Side-chain swaps in a minibinder against Ceratopteris richardii Gag protein

The target is the Gag protein of Ceratopteris richardii.

Target sequence: MANTDGMSQIMSDKMEKTNPHAWRLRMTNFLMGKGYWKYIEGENENAPQLPERNQTTNELRAYEEWNQGAQKVMYWLFVSIQDSMIRHIQDAETPKEAWNSMKLQLKNELHTLEKKGMSTSD

Starting binder: DTKKLLKRFLRRAEKLYRRAQKRQKRLKKKKKKGKDDDDKDRLESDIIAASFFINFLKPRIKRIRRALQ

A model of the two together, with the target as the first chain:
Amino acid sequence: MANTDGMSQIMSDKMEKTNPHAWRLRMTNFLMGKGYWKYIEGENENAPQLPERNQTTNELRAYEEWNQGAQKVMYWLFVSIQDSMIRHIQDAETPKEAWNSMKLQLKNELHTLEKKGMSTSD
Amino acid sequence: DTKKLLKRFLRRAEKLYRRAQKRQKRLKKKKKKGKDDDDKDRLESDIIAASFFINFLKPRIKRIRRALQ
């Protein structure tokens, strides 16, 4: 069972669906605190290449480590967003792709709320 | 031994892939039988989440299988 304060806060904060800027800041801080922000912006944006033949043990460990870390970030993104937004990341192959899709969709939804005269402070 | 590592990684990824597929199949069946609209919306979200993991795992499994040839 995950028992970190950061994870509990992230799951609670998805209930604040009218404030996408708060979600973005909290998720960024969470991933930075875990050392996983590099999957969004940094050296781990893409899976390390695995040669077609004669792979070394180090290459295999790096590839598998990336896959496991990326899967964790994808899971955290999945549990941090509203159910209605999950479809926007279902085809993402990297955490960076998922992050960018979510960021764009949140921006679009904020724009829609502002056009209707609704406040994000509700 | 690199082949041993690859086989271990493949077994793990295939297990997760099969679990995600089975979960999605169960959820689709449950959604069809459901009577409550709120339950159907929740089930649809879970079906999409299962697709998320399936799509993430599929290319990785293909790559590991290719490395084992």

All structures here are computed, so every effect on binding is a prediction, not a measurement.

The first variant combines F52L and R60Q in the binder's second helix. The starting design, which serves as the template, has no reliable pose, so neither old residue has known partners. The predicted verdict is reduced binding. The variant is just as hard to place, leaving no contacts to explain the drop, and the template stays.

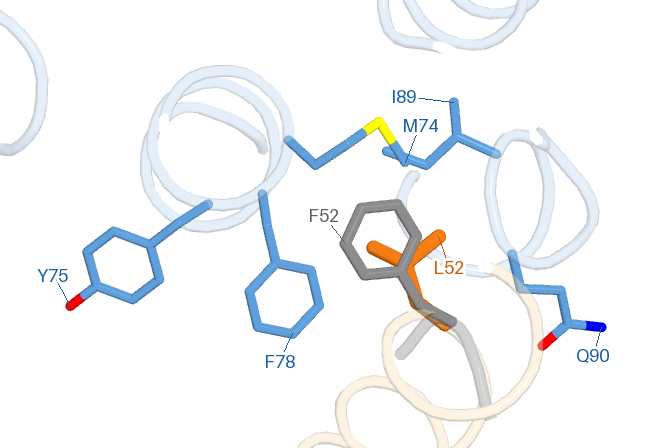
F52L near target Met74, Phe78 and Gln90, with the old side chain gray, the new one orange and target residues blue. In every panel, a dashed line is a polar contact in that particular model; only those that persist from model to model count as bonds in the text.

A49G removes a methyl group from the second helix, where Ala49 likewise has no assignable contacts. This variant is predicted to bind more avidly than the template. A credible pose appears, with Gly49 grazing target Phe78. Glycine usually destabilizes a helix, but here it may make room for the ring. A49G is carried forward.

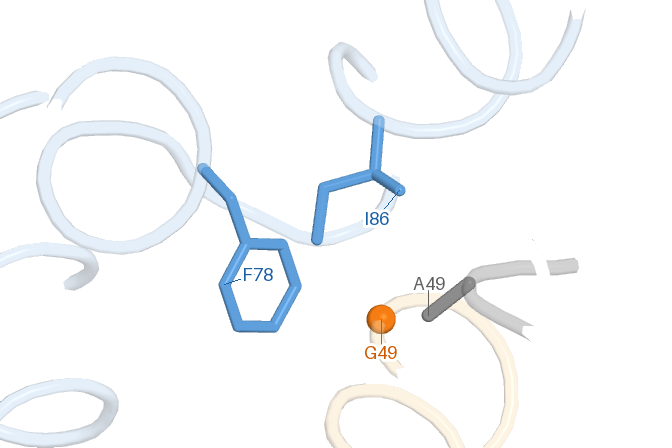
A49G with target Phe78 and Ile86.

F52L now comes alone, replacing a ring that rests against target Met74, Phe78, Ile89 and Gln90. The short version: better predicted binding. Leucine keeps those partners, while binder Phe56 loses touch with Met74. The contacts do not explain the gain, though a smaller hydrophobic side chain may fit this patch more easily. F52L joins the template.

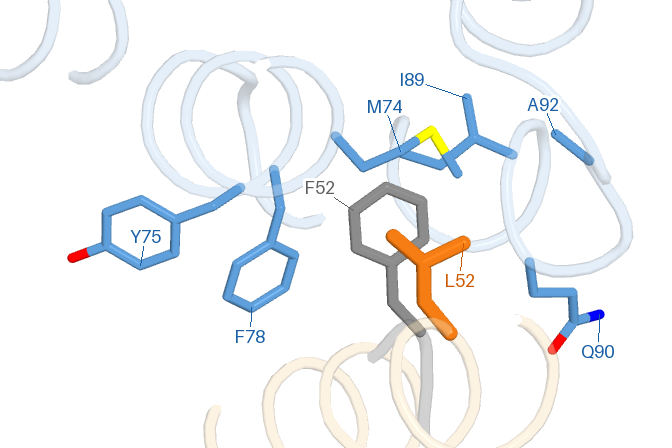
F52L with target Met74, Phe78, Ile89 and Gln90.

L6R and L52M replace first-helix Leu6, which lies against target Leu60, and Leu52 on the Phe78 patch. Evaluated in the model, the pair hurts binding badly. No dependable pose remains. A charge beside Leu60 could be costly, as could methionine's flexibility, but the effects cannot be separated.

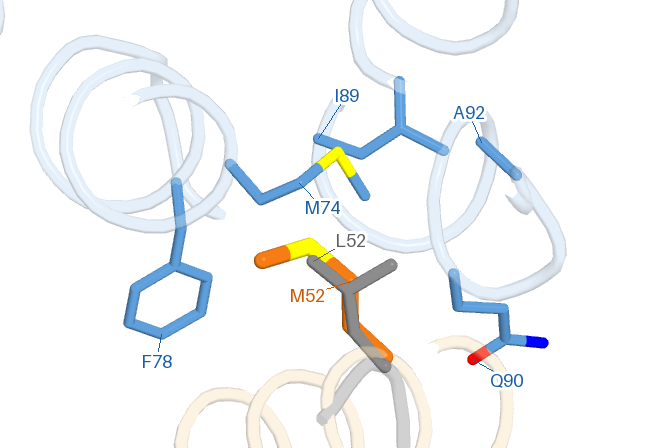
L52M with target Met74, Phe78, Ile89 and Gln90.

L5K and F9Y alter the first helix, where Leu5 touches target Thr57 and Leu60, and Phe9 touches Leu60 and Glu64. Introduced together, they are predicted to impair binding severely. The pose becomes uncertain. Both add polarity around the hydrophobic Leu60, so either could be responsible.

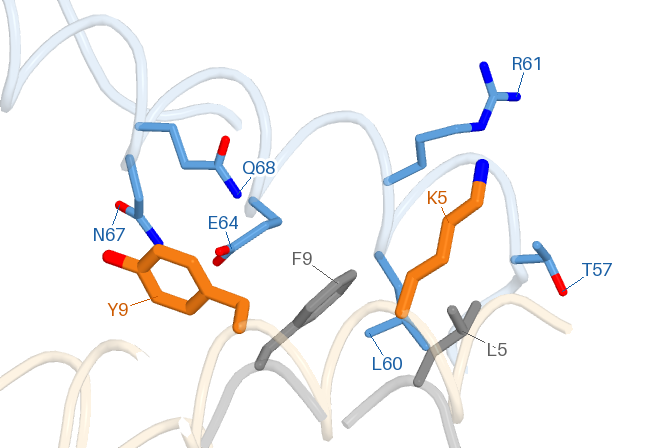
F9Y and L5K, overlaid on the template's pose, with target Thr57, Leu60 and Glu64.

R12Y replaces a first-helix arginine that forms a salt bridge with target Glu64 and leans on Gln68. The variant behaves in the model as a heavily compromised binder. It finds no settled position, plausibly because neutral tyrosine cannot pair charges with Glu64.

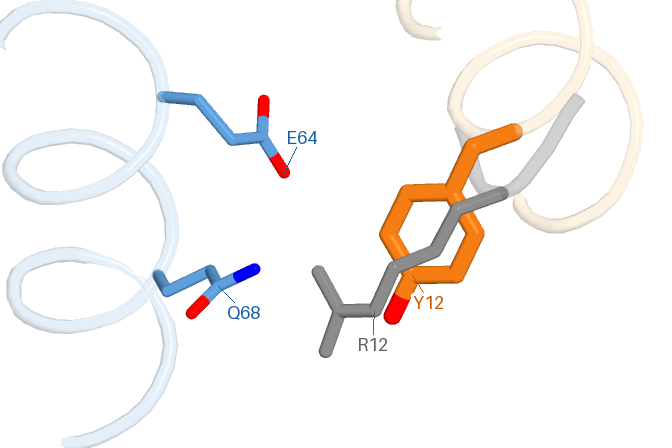
R12Y with target Glu64 and Gln68.

F56W enlarges a second-helix ring that contacts target Trp66, Ala70 and Gln71. The predicted verdict is essentially unchanged binding. Tryptophan gives up Trp66 but reaches Met74, Phe78 and Glu93, hydrogen bonding to the Glu93 backbone. Elsewhere, binder Leu16, Arg42 and Leu52 gain contacts, while Ser45 and Ile48 lose some. The gains and losses may cancel, and the template keeps Phe56.

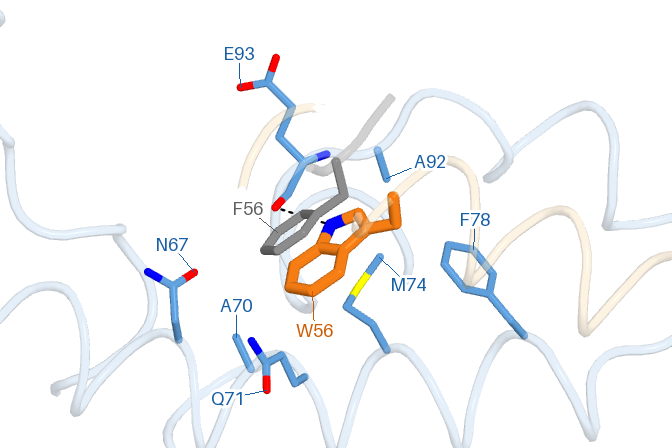
F56W with target Ala70, Gln71, Met74, Phe78 and Glu93.

E44Q and D46A neutralize two second-helix acids. Glu44 has no lasting target contact, and Asp46 only brushes target Phe78. This variant is expected to bind far less avidly than the template. Neither new residue engages the target, and binder Arg60 loses its hydrogen bond to target Asn67. The acids may help stabilize this very basic binder or balance its charge.

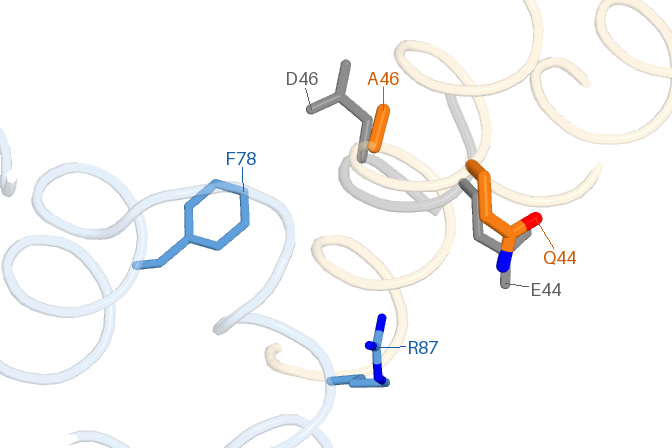
E44Q and D46A with target Phe78 and Arg87.

F9I puts a branched aliphatic side chain where Phe9 meets target Leu60 and Glu64. In short: much worse computed binding. Isoleucine touches the same residues, so contacts alone give no explanation. Its branch next to the backbone may suit the helix or the local packing poorly.

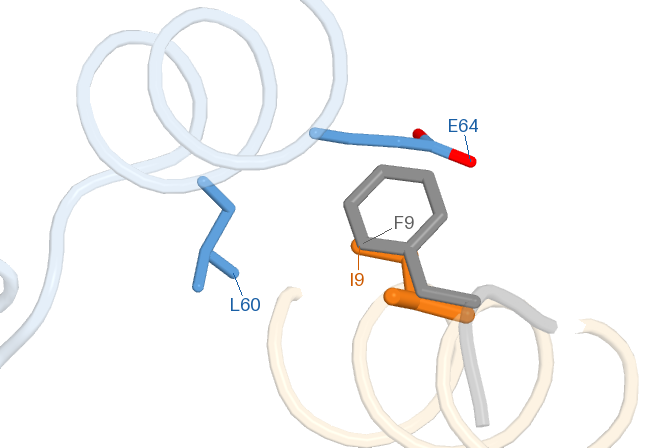
F9I with target Leu60 and Glu64.

F9L changes that same contact with Leu60 and Glu64, while R42M replaces a second-helix arginine that skims target Asp83. The pair is computed to hurt binding greatly. The binder can no longer be placed reliably. Leucine may fit poorly, or the lost positive charge near Asp83 may matter.

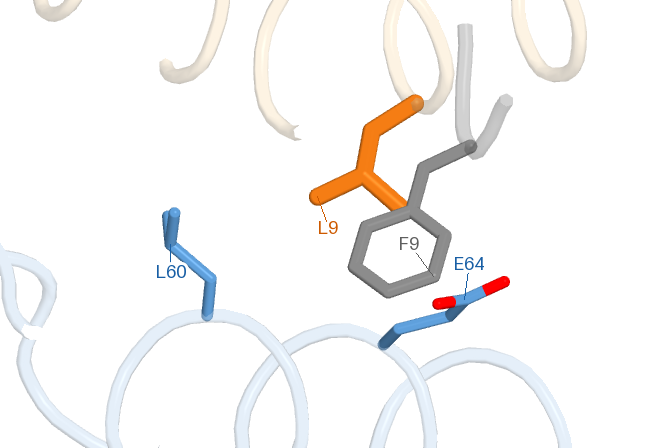
F9L with target Leu60 and Glu64.

R12Q and E44I replace the partner of target Glu64 and Gln68, and an acid with no persistent target contact. In this binder, they are expected to impair binding sharply. No clear pose survives. Glutamine, like tyrosine, lacks the charge for a salt bridge, although E44I may also contribute.

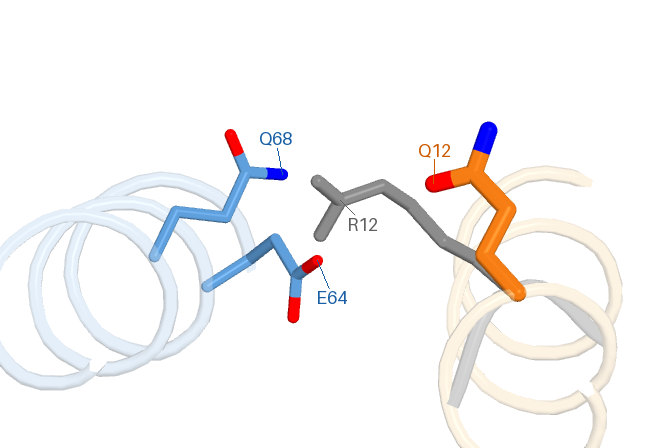
R12Q, overlaid on the template's pose, with target Glu64 and Gln68.

E44Q returns with R60Y. Glu44 stays clear of the target, whereas Arg60 lies along target Trp66 and Asn67 and hydrogen bonds to the latter. The variant is modeled as a severely compromised binder. Its placement is unresolved. Tyrosine may not reproduce arginine's reach and hydrogen bonding, but every variant altering Glu44 has also fared badly, so the cause is ambiguous.

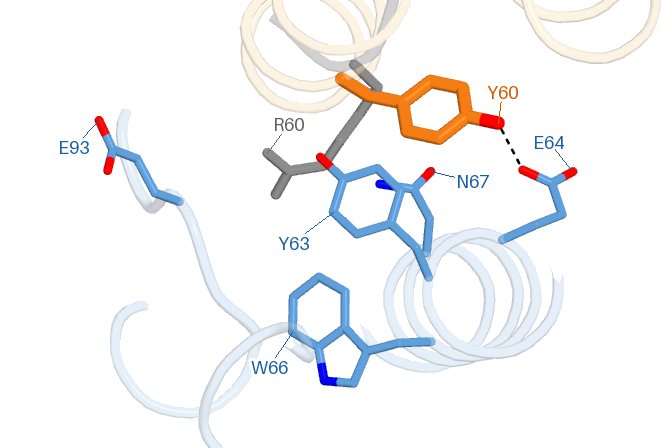
R60Y with target Trp66 and Asn67.

L57M changes a second-helix leucine that makes only glancing contact with target Gln71. The predicted verdict is greatly reduced binding. The pose loses definition, which so light a contact hardly explains. Leucine may instead help hold the binder's helices together.

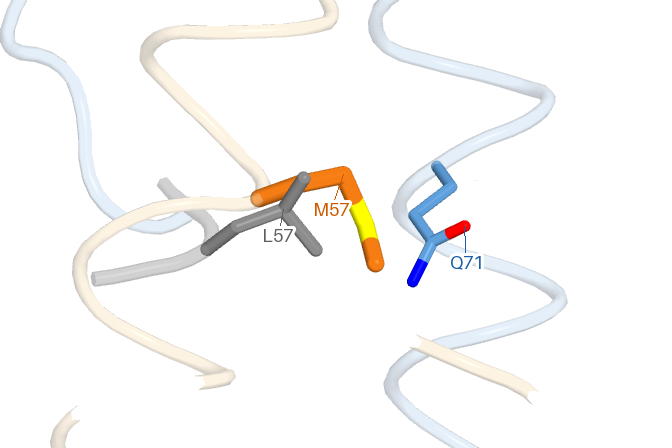
L57M with target Gln71.

T2L and A67N sit near the binder's two ends. Thr2 nestles against target Thr56, Thr57 and Leu60, and Ala67 just reaches target Gln55. This variant is predicted to bind much less avidly than the template. It has no trustworthy pose. Leucine might crowd the threonines, or asparagine might weaken the second helix.

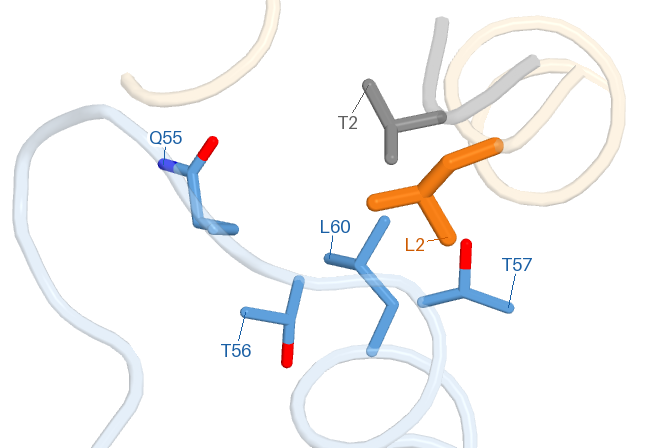
T2L, overlaid on the template's pose, with target Thr56, Thr57 and Leu60.

R63K keeps a positive charge in the second helix. Arg63 hydrogen bonds to the backbone of target loop residues Leu50 and Pro51 and rests on Leu50 and Tyr63. The short version: far worse binding is expected. Lysine retains the packing but loses the hydrogen bonds, suggesting that arginine's longer reach and forked donor group matter beyond its charge.

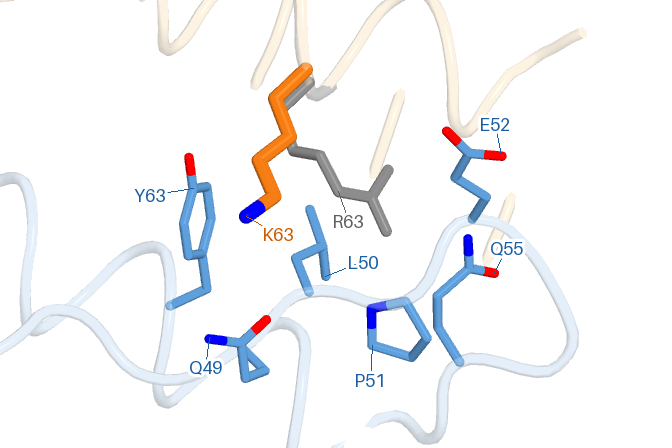
R63K with target Leu50, Pro51 and Tyr63.

L16Y and F53H change one residue in each helix. Leu16 lightly touches target Gln71, and Phe53 lies against Gln71 and Tyr75. By prediction, the pair hurts binding substantially. Tyr16 makes no stable contact, His53 hydrogen bonds to Gln71 but leaves Tyr75, and binder Arg12 loses target Gln68. The new bond may be poor compensation for aromatic packing, though L16Y could share the blame.

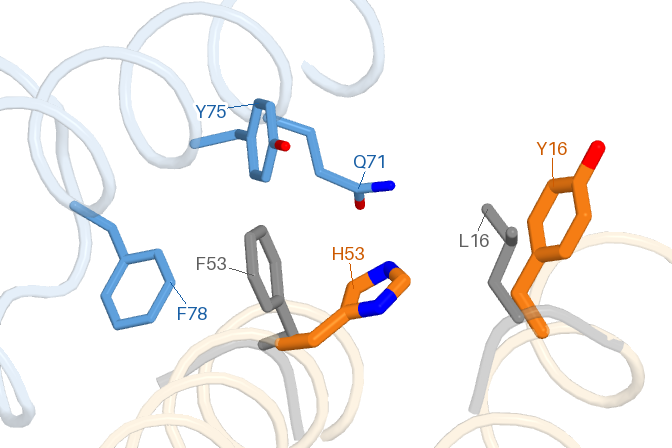
F53H and L16Y with target Gln71, Tyr75 and Phe78.

F9M and I48L replace Phe9, on target Leu60 and Glu64, and second-helix Ile48, on target Ile86, Arg87 and Gln90. Together they are predicted to improve binding. Met9 keeps both partners, while Leu48 keeps only Ile86. Binder Leu52 trades Met74 and Ile89 for Ile86, Phe53 gains Phe78, Phe56 regains Met74, and Ser45 stops packing against Asp83. Unbranched methionine may adapt better than isoleucine did, or Leu48 may let the second helix resettle. Neither earns sole credit, and both enter the template.

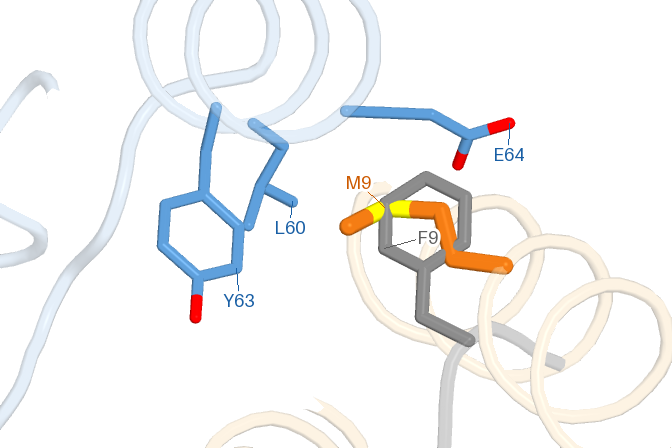
F9M with target Leu60, Tyr63 and Glu64.

R12Y is tried on this new template, where Arg12 still pairs with target Glu64. The variant again behaves as a badly compromised binder in the model. Tyr12 rests on Gln68 without the salt bridge, and binder Met9 shifts from target Leu60 to Tyr63. The missing charge pair remains the likeliest cause, and the template stands.

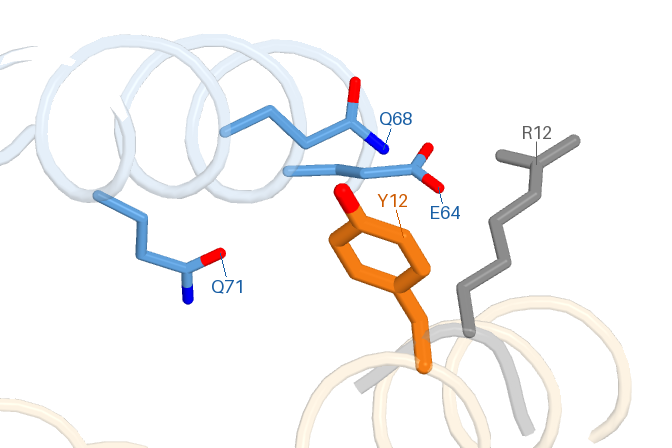
R12Y with target Glu64, Gln68 and Gln71.

The best design carries F9M, I48L, A49G and F52L. It has a well-defined modeled interface and is predicted to bind far better than the start.

Final binder: DTKKLLKRMLRRAEKLYRRAQKRQKRLKKKKKKGKDDDDKDRLESDILGASLFINFLKPRIKRIRRALQ

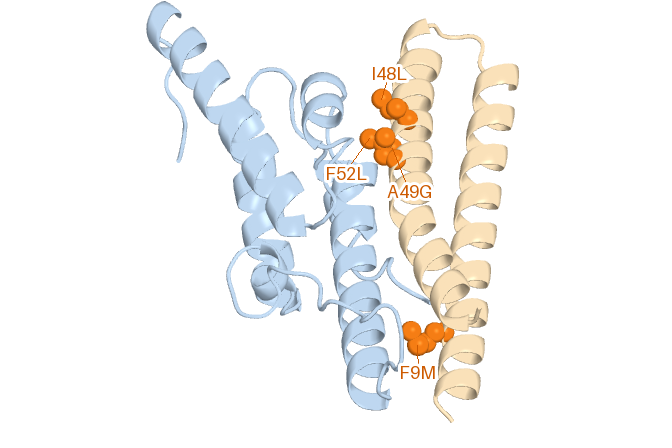
The final complex, with the target pale blue, the binder pale orange and the side chains that differ from the start as orange spheres.

Along the binder's first helix, the predictions favor Thr2, Leu5, Leu6 and Met9 gathered around target Leu60, with positively charged Arg12 facing Glu64. On the second helix, they favor a tiny residue at 49 beside target Phe78, leucine at 52 against Phe78 and Ile86, and Leu48 on Ile86, though Leu48 and Met9 are supported only as a pair. Phe53 and Phe56 supply aromatic packing around target Gln71, Met74 and Tyr75, and tryptophan is tolerated at 56.

Polar contacts complete the modeled interface. Binder Arg63 hydrogen bonds to the backbone of target Leu50 and Pro51, Arg60 to the backbone of Glu93, and Ser45 to Asp83. Binder Asp46 and Arg66 form salt bridges with target Lys14 and Glu52, respectively.

The predictions disfavor tyrosine at binder position 12, isoleucine at 9, methionine at 57 and lysine at 63. Less certainly, because the swaps came in pairs, they argue against adding polarity around target Leu60 or removing the binder's acids at 44 and 46.